# Nanobody mutations against a SET domain-containing protein

The target is a SET domain-containing protein.

Target sequence: MYRPLPDGLTIKESNVQGLGLFATKDFDADIVLGIVHIQNKNFPHGYIRTALGAFYNHSEDPNCVNVKGFWHQLPVCYLKTIRTIKAGEELTAKYTLYKDFKE

Starting nanobody, numbered sequentially: ELQLVESGGGLVQAGGSLTVSCAASGFTFSNHFMGWSRQAPGKERELVAGIDVFGNTNYADTVKGRFTISRDNAKNTLYLQMNSLKPEDTAMYYCAREGYYDRDGRTKTYWGQGTQVTVSG

The two are predicted to dock like this:
């Protein structure tokens, strides 16, 4: 069965801006949630954004990060938790490059 | 501070084998895409192999079937096993760590100082 969002995630009004991505269950740190980009030179701007990738908001103190991987040999980016997330929390990532790469 | 320190390079006969390694520190090793690139004299640096956070791998066509990338997240160490070496594999081999990606799929790559592999014959 096709699901536009991974299990345990939903979209609702955000206190940050517009709609946002929210947990409906607890997640541990270090959990890959799903693909946010599929990269290919034939797409406009070299990638397409998935439904998951379209709804997280920016934070300077995020609870998620984007990491490169391969999905069936295709280069992708995944959304990954970096701390425990409780049901009801908004999931966020930093939209811009990390300056010092400290974690 | 972030450090990538390669080791294990050396002189090897054509047809031989060699393993190079990269000791990583100053970041959460298991969170990052890691790779090996190489640069021969007078040539541009080329990607050799990459490995993601799940252990899925990708290789340049020129090394496919001969080289194996692997990672040991408990030891913060990246490896490249090189078999059936050819003189054309002679190069400085660099460990690479890709940073986290921005919303548009951009990142910054960090490089080690490299380890020399020389294949004679």
């Amino acid at each position: 069965m096709y699901r536009p969002l991974p299990d345990g995630l939903t979209i609702k009004e955000s206190n940050v801006q517009g709609l946002g991505l929210f947990a409906t269950k607890d997640f541990d740190a270090d959990i890959v949630l799903g693909i946010v980009h599929i990269q290919n030179k034939n797409f406009p701007h070299g990638y397409i954004r998935t439904a998951l990738g379209a709804f997280y908001n920016h934070s300077e103190d995020p609870n998620c990060v984007n990491v490169k991987g391969f999905w069936h040999q295709l280069p992708v980016c995944y959304l990954k938790t970096i701390r425990t997330i409780k049901a009801g929390e908004e999931l966020t990532a930093k939209y811009t490059l990390y300056k010092d790469f400290k974690e | 501070e972030l450090q990538l320190v390669e080791s294990g390079g050396g002189l090897v006969q054509a047809g031989g084998s060699l393993t190079v390694s990269c000791a990583a520190s100053g970041f959460t090793f298991s969170n990052h895409f890691m790779g090996w690139s190489r640069q021969a004299p007078g040539k541009e640096r080329e990607l050799v192999a990459g490995i993601d956070v799940f252990g899925n791998t990708n290789y340049a066509d020129t090394v496919k079937g001969r080289f194996t990338i692997s990672r040991d997240n408990a030891k913060n160490t990246l490896y490249l096993q090189m078999n059936s070496l050819k003189p054309e594999d002679t190069a400085m081999y660099y460990c690479a760590r890709e940073g986290y990606y921005d919303r548009d799929g951009r990142t910054k790559t960090y490089w080690g100082q490299g380890t020399q592999v020389t294949v004679s014959g």

All structures and binding effects here come from computation, not from experiment.

## Round 1: aspartate 102 to tyrosine

The aspartate 102 to tyrosine variant appears to have far lower predicted affinity than its parent sequence, the starting nanobody. In CDR3, Asp102 rests against target Thr96 and Leu97. A bulky ring may not fit there, though the variant yields no reliable complex to inspect.

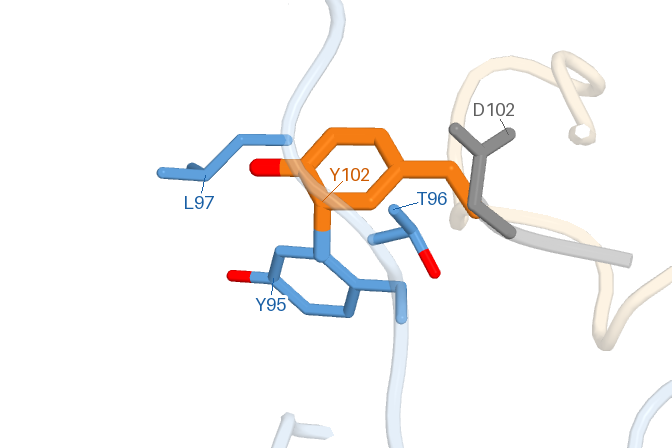
Aspartate 102 to tyrosine, with the old side chain gray, the new one orange, and target Tyr95, Thr96 and Leu97 blue. Each close-up shows one of several predicted models, with close polar atoms joined by dashes; the text follows the consensus of the predictions, so the two can differ.

## Round 2: histidine 32 to phenylalanine, arginine 103 to glutamate

Introducing histidine 32 to phenylalanine and arginine 103 to glutamate is predicted to lower binding sharply. Binder His32 only grazes target Glu103, whereas binder Arg103 lies against target Arg49 and Tyr95 and hydrogen-bonds through its backbone to both and to His37. The variant has no dependable placement, and this round cannot separate the two mutations.

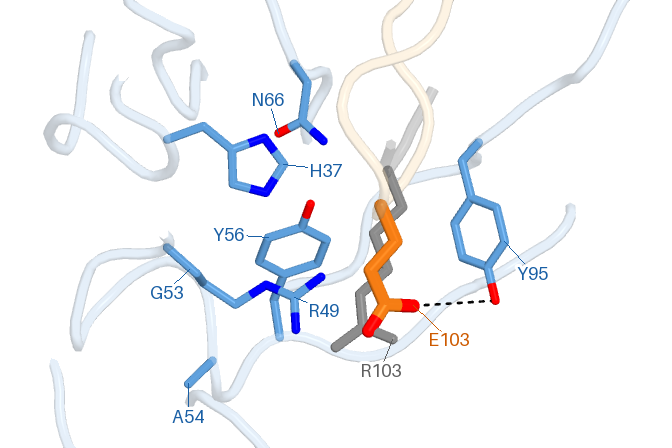
Arginine 103 to glutamate, with target His37, Arg49 and Tyr95.

## Round 3: serine 30 to arginine, asparagine 31 to aspartate

The modeled complex suggests that serine 30 to arginine with asparagine 31 to aspartate tightens binding. In CDR1, Ser30 skims target Lys80 and Asn31 hydrogen-bonds to it. Their replacements form salt bridges, Arg30 with target Asp30 and Asp31 with target Lys80. Each also approaches a like charge, but attraction presumably prevails. Both mutations enter the parent sequence.

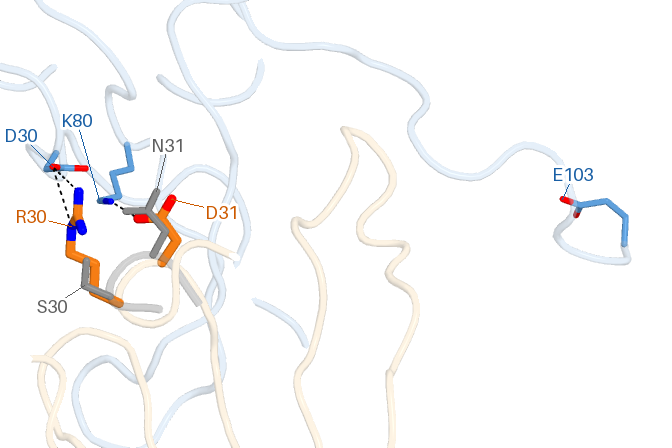
Serine 30 to arginine and asparagine 31 to aspartate, with target Asp30 and Lys80.

## Round 4: tyrosine 101 to glutamine, lysine 108 to proline

Under evaluation are tyrosine 101 to glutamine and lysine 108 to proline, and the result is a far looser predicted binder. Binder Tyr101 pairs backbones with target Asn66 and leans on target Lys68 and Cys77, while binder Lys108 meets target Tyr98. No credible complex emerges; losing the ring, constraining CDR3 with proline, or both could be responsible.

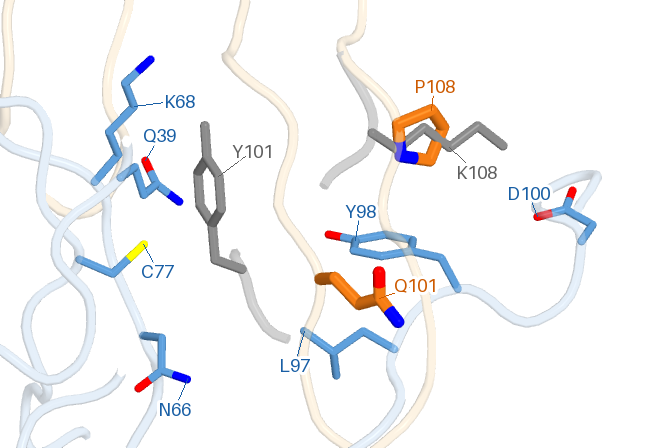
Tyrosine 101 to glutamine and lysine 108 to proline, overlaid on the parent pose, with target Asn66, Lys68, Cys77 and Tyr98.

## Round 5: phenylalanine 33 to aspartate

The verdict on phenylalanine 33 to aspartate: predicted binding is much worse. This CDR1 ring lies against target Lys68 and Phe70. Aspartate gives no convincing pose, which suggests that a charge complementary to the lysine cannot replace aromatic packing.

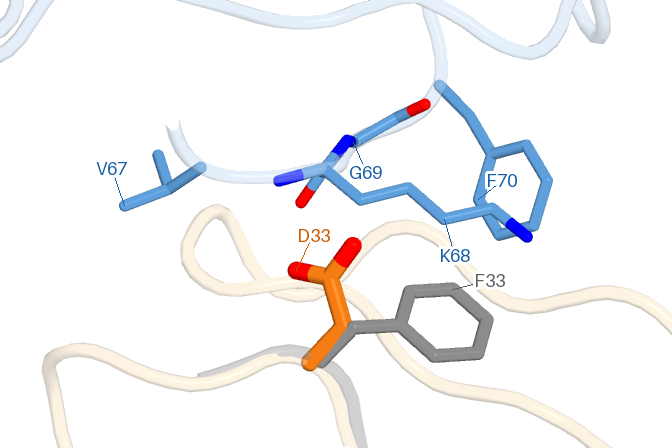
Phenylalanine 33 to aspartate, overlaid on the parent pose, with target Lys68 and Phe70.

## Round 6: aspartate 52 to phenylalanine

Seemingly, aspartate 52 to phenylalanine leaves computed affinity far below that of the parent sequence. In CDR2, Asp52 touches target Gly69 and Phe70 and hydrogen-bonds to the latter's backbone. Phenylalanine cannot make that bond and needs more room, which may be why the variant cannot be placed reliably.

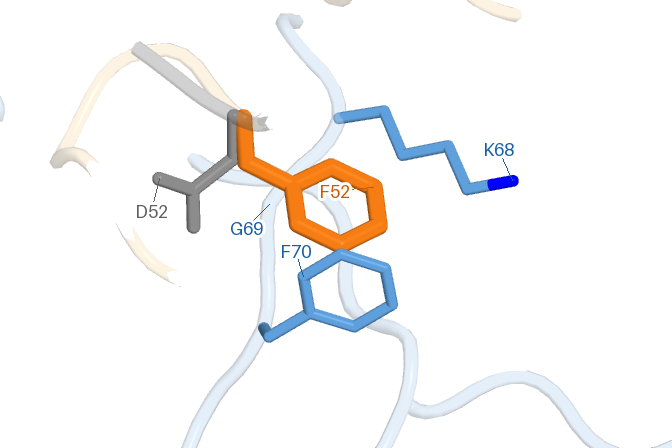
Aspartate 52 to phenylalanine, overlaid on the parent pose, with target Gly69 and Phe70.

## Round 7: arginine 106 to asparagine

Introducing arginine 106 to asparagine is expected to lower binding. Arg106 reaches from CDR3 to contact target Phe101 and form a salt bridge with target Glu103. The shorter, neutral asparagine loses both interactions and only brushes target Tyr98, a likely reason for the decline.

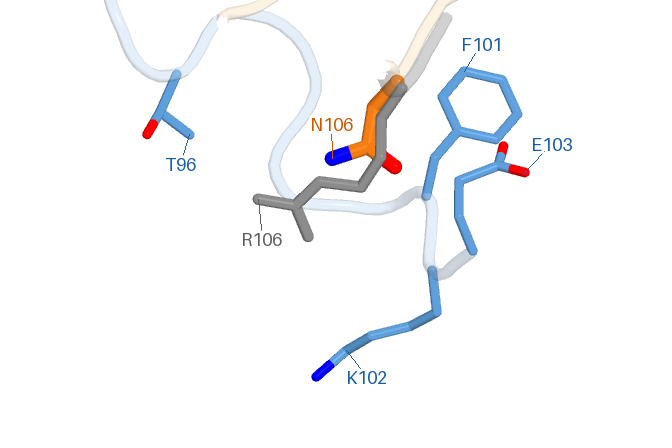
Arginine 106 to asparagine, with target Phe101 and Glu103.

## Round 8: arginine 103 to glutamine, threonine 107 to isoleucine

Modeling suggests that arginine 103 to glutamine with threonine 107 to isoleucine greatly loosens binding. Binder Arg103 engages target His37, Arg49 and Tyr95, while binder Thr107 hardly reaches target Tyr98 and Phe101. The arginine has more to lose, but neither mutation is isolated and the variant's position is uncertain.

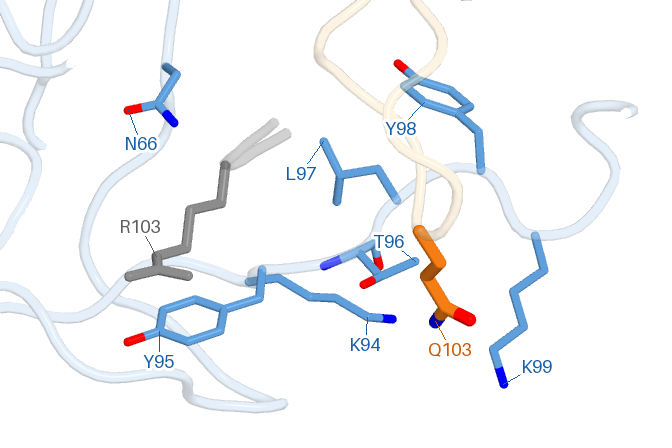
Arginine 103 to glutamine, overlaid on the parent pose, with target Asn66, Tyr95 and Thr96.

## Round 9: arginine 103 to tryptophan

The mutation under test is arginine 103 to tryptophan, and it gives a far looser predicted binder. No trustworthy complex replaces the arginine's contacts with target His37, Arg49 and Tyr95. Although arginine sits near the like charge of Arg49, its long, flexible shape apparently suits this site better than a rigid ring.

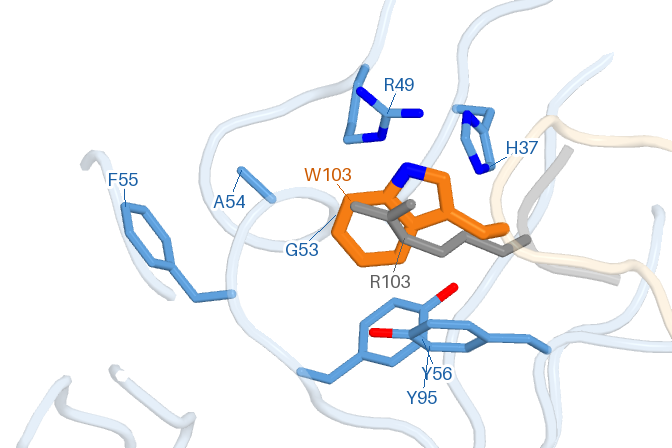
Arginine 103 to tryptophan, with target His37, Arg49 and Tyr95.

## Round 10: tyrosine 101 to tryptophan, threonine 107 to valine

As for tyrosine 101 to tryptophan with threonine 107 to valine, the variant is predicted to bind far worse. Its pose is unresolved. Tryptophan may be too large for the tyrosine's place beside target Asn66, Lys68 and Cys77, though removing the hydroxyl of peripheral binder Thr107 could also matter.

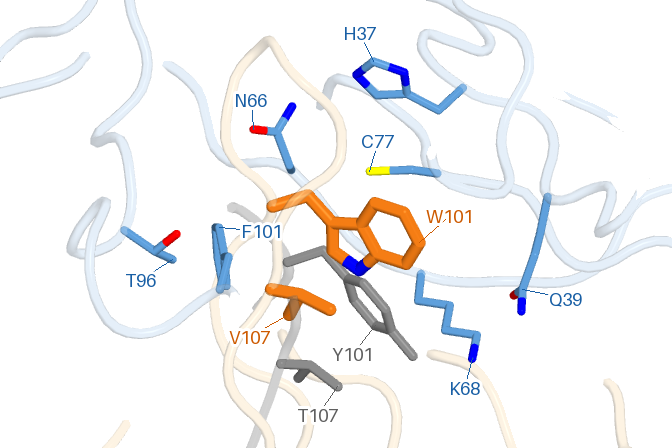
Tyrosine 101 to tryptophan and threonine 107 to valine, with target Asn66, Lys68, Cys77 and Phe101.

## Round 11: phenylalanine 33 to tyrosine

The phenylalanine 33 to tyrosine variant seems about equal to the parent sequence in predicted affinity. Tyrosine keeps the ring against target Lys68 and Phe70, although binder Asn56 and Asn58 lose their packing against Phe70. The hydroxyl brings no evident benefit, and Phe33 stays.

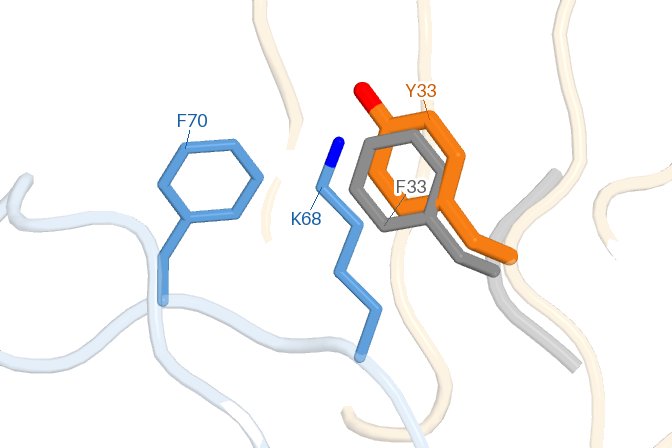
Phenylalanine 33 to tyrosine, with target Lys68 and Phe70.

## Round 12: glycine 50 to aspartate, aspartate 52 to serine

Introducing glycine 50 to aspartate and aspartate 52 to serine is computed to cut binding severely. Binder Gly50 just reaches target Phe70, whose backbone bonds to binder Asp52. Crowding at position 50 or loss of that bond could be the cause, but there is no reliable structure to decide.

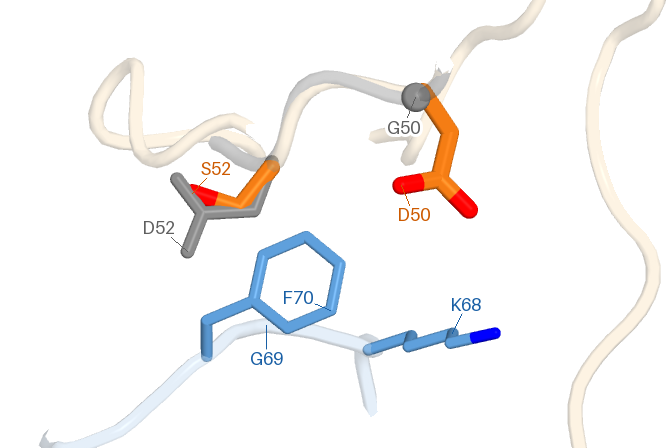
Glycine 50 to aspartate and aspartate 52 to serine, overlaid on the parent pose, with target Gly69 and Phe70.

## Round 13: phenylalanine 33 to tyrosine, arginine 103 to glutamate

The model suggests that phenylalanine 33 to tyrosine with arginine 103 to glutamate loosens binding drastically. No clear binding mode emerges. Since Tyr33 alone is tolerated, glutamate is the likely cause. Offering target Arg49 an opposite charge apparently cannot replace the binder arginine's fit against Arg49 and Tyr95.

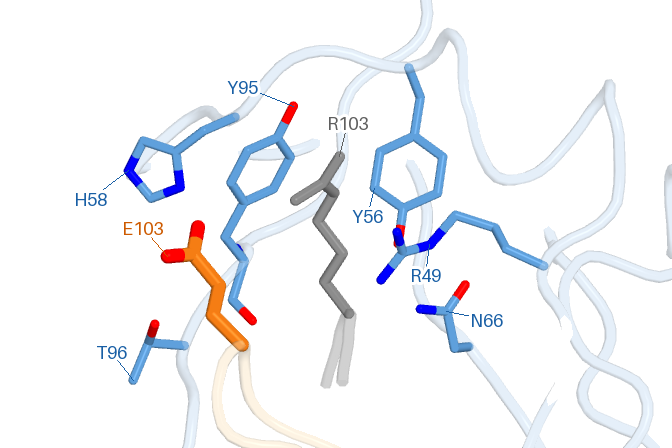
Arginine 103 to glutamate, overlaid on the parent pose, with target Arg49, Tyr56 and Tyr95.

## Round 14: phenylalanine 54 to leucine

Here phenylalanine 54 to leucine is evaluated, and the result is a tighter predicted binder. Both CDR2 side chains nestle against target Val32 and Tyr78. With leucine, binder Thr57 and Asn58 gain hydrogen bonds to target Gln73, while binder Asp52 and Asn56 lose packing against target Phe70. The smaller side chain may let the loop settle differently. Leu54 joins the parent sequence.

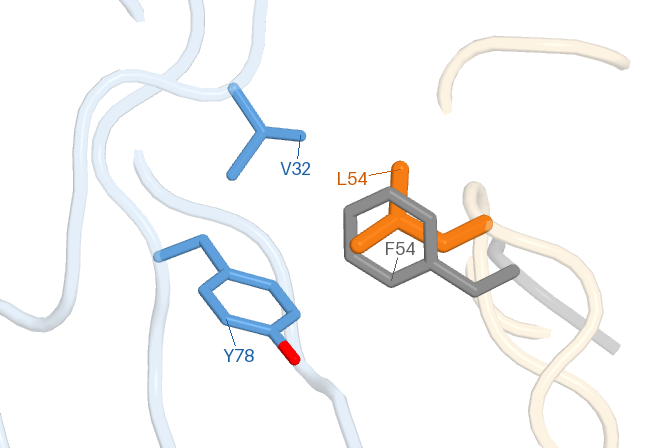
Phenylalanine 54 to leucine, with target Val32 and Tyr78.

## Round 15: histidine 32 to phenylalanine

The result for histidine 32 to phenylalanine alone: predicted binding is better. Neither residue holds a stable target contact, so the effect is probably indirect, perhaps through the shape of CDR1. Binder Glu98 trades packing for a salt bridge with target Lys68, and binder Asp31 and Asn58 add hydrogen bonds to target Lys80 and Gln73, respectively. Phe32 is carried forward, and its benefit points to glutamate as the problem in round 2.

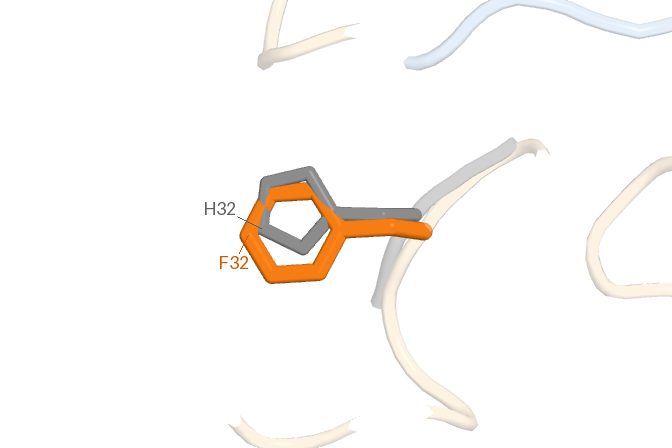
Histidine 32 to phenylalanine, with no target residue near enough to draw.

## Round 16: valine 53 to tyrosine

Apparently, valine 53 to tyrosine gives lower predicted affinity than the parent sequence. In CDR2, Val53 touches target Val67, and tyrosine extends to target Val32 and Lys80 as well. These broader contacts do not explain the loss.

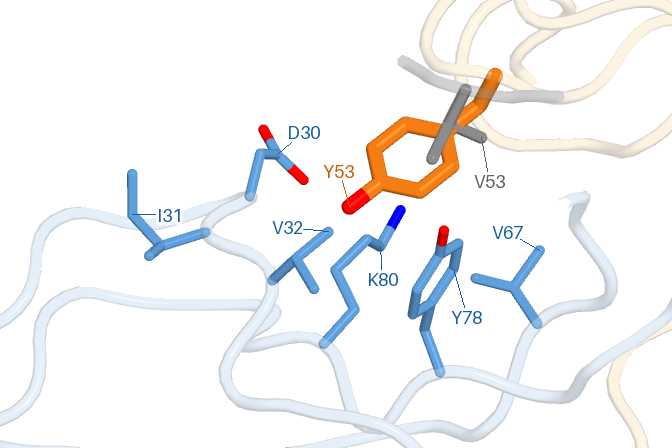
Valine 53 to tyrosine, with target Val32, Val67 and Lys80.

## Round 17: asparagine 56 to glutamate

Introducing asparagine 56 to glutamate is expected to leave binding roughly intact. Binder Asn56 hydrogen-bonds to the backbone of target Phe70, a residue that glutamate merely grazes. New contacts elsewhere, with target Lys68 and Tyr47, may compensate. The parent sequence keeps Asn56.

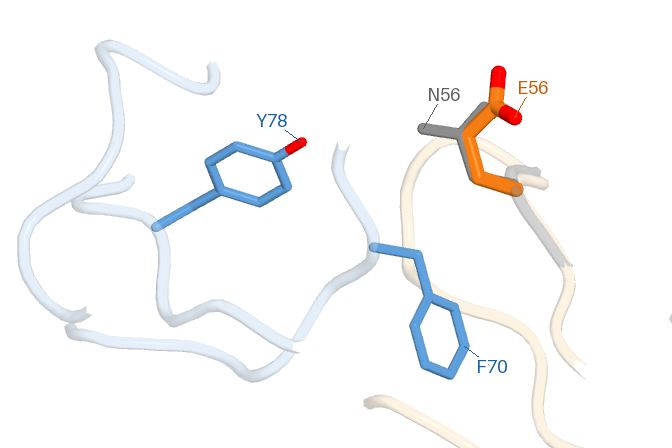
Asparagine 56 to glutamate, with target Phe70 and Tyr78.

## Round 18: glutamate 98 to tyrosine

This round evaluates glutamate 98 to tyrosine, and the resulting binder is predicted to be far looser. In CDR3, Glu98 forms a salt bridge with target Lys68. Tyrosine removes the charge and adds bulk, either of which could explain the lack of a well-defined complex.

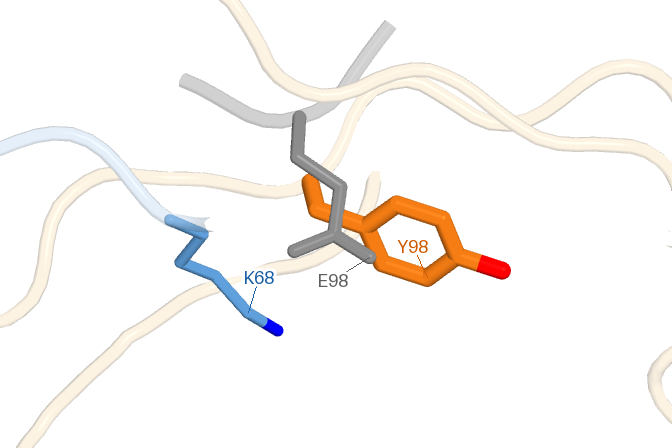
Glutamate 98 to tyrosine, with target Lys68.

## What the predictions favor

The best design carries serine 30 to arginine, asparagine 31 to aspartate, histidine 32 to phenylalanine and phenylalanine 54 to leucine. It is predicted to bind far better than the start, through a confidently modeled interface.

Final sequence: ELQLVESGGGLVQAGGSLTVSCAASGFTFRDFFMGWSRQAPGKERELVAGIDVLGNTNYADTVKGRFTISRDNAKNTLYLQMNSLKPEDTAMYYCAREGYYDRDGRTKTYWGQGTQVTVSG

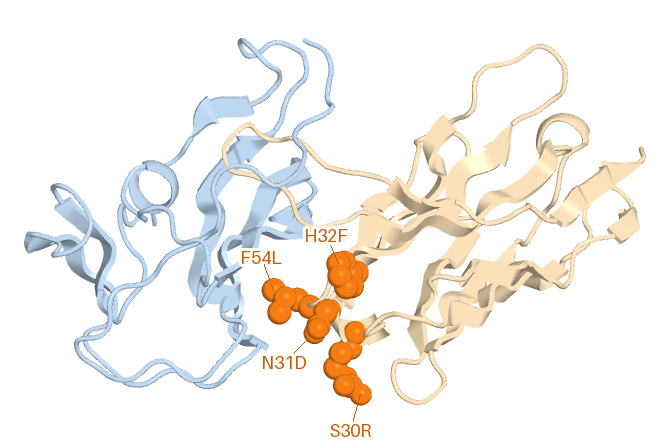
The whole complex, with the target pale blue, the binder pale orange and side chains that differ from the start as orange spheres.

In CDR3, the predictions favor an acid at 98 for target Lys68, tyrosine at 101 beside target Asn66 and Cys77, and a compact aspartate at 102 by target Thr96 and Leu97. They prefer arginine both at 103, against target Arg49 and Tyr95, and at 106, against target Phe101.

In CDR1, they favor Arg30 and Asp31 together, with the acid facing target Lys80, then phenylalanine at 32 and an aromatic ring at 33 against target Lys68 and Phe70. In CDR2, they favor aspartate at 52 for the target's Phe70 backbone, and modest aliphatic side chains at 53 and 54 for the hydrophobic patch of target Val32, Val67 and Tyr78.

The models argue against aromatic replacements at binder positions 52, 53, 98, 102 and 103, and against putting an acid at 33 or 103 simply because a positive target residue is nearby.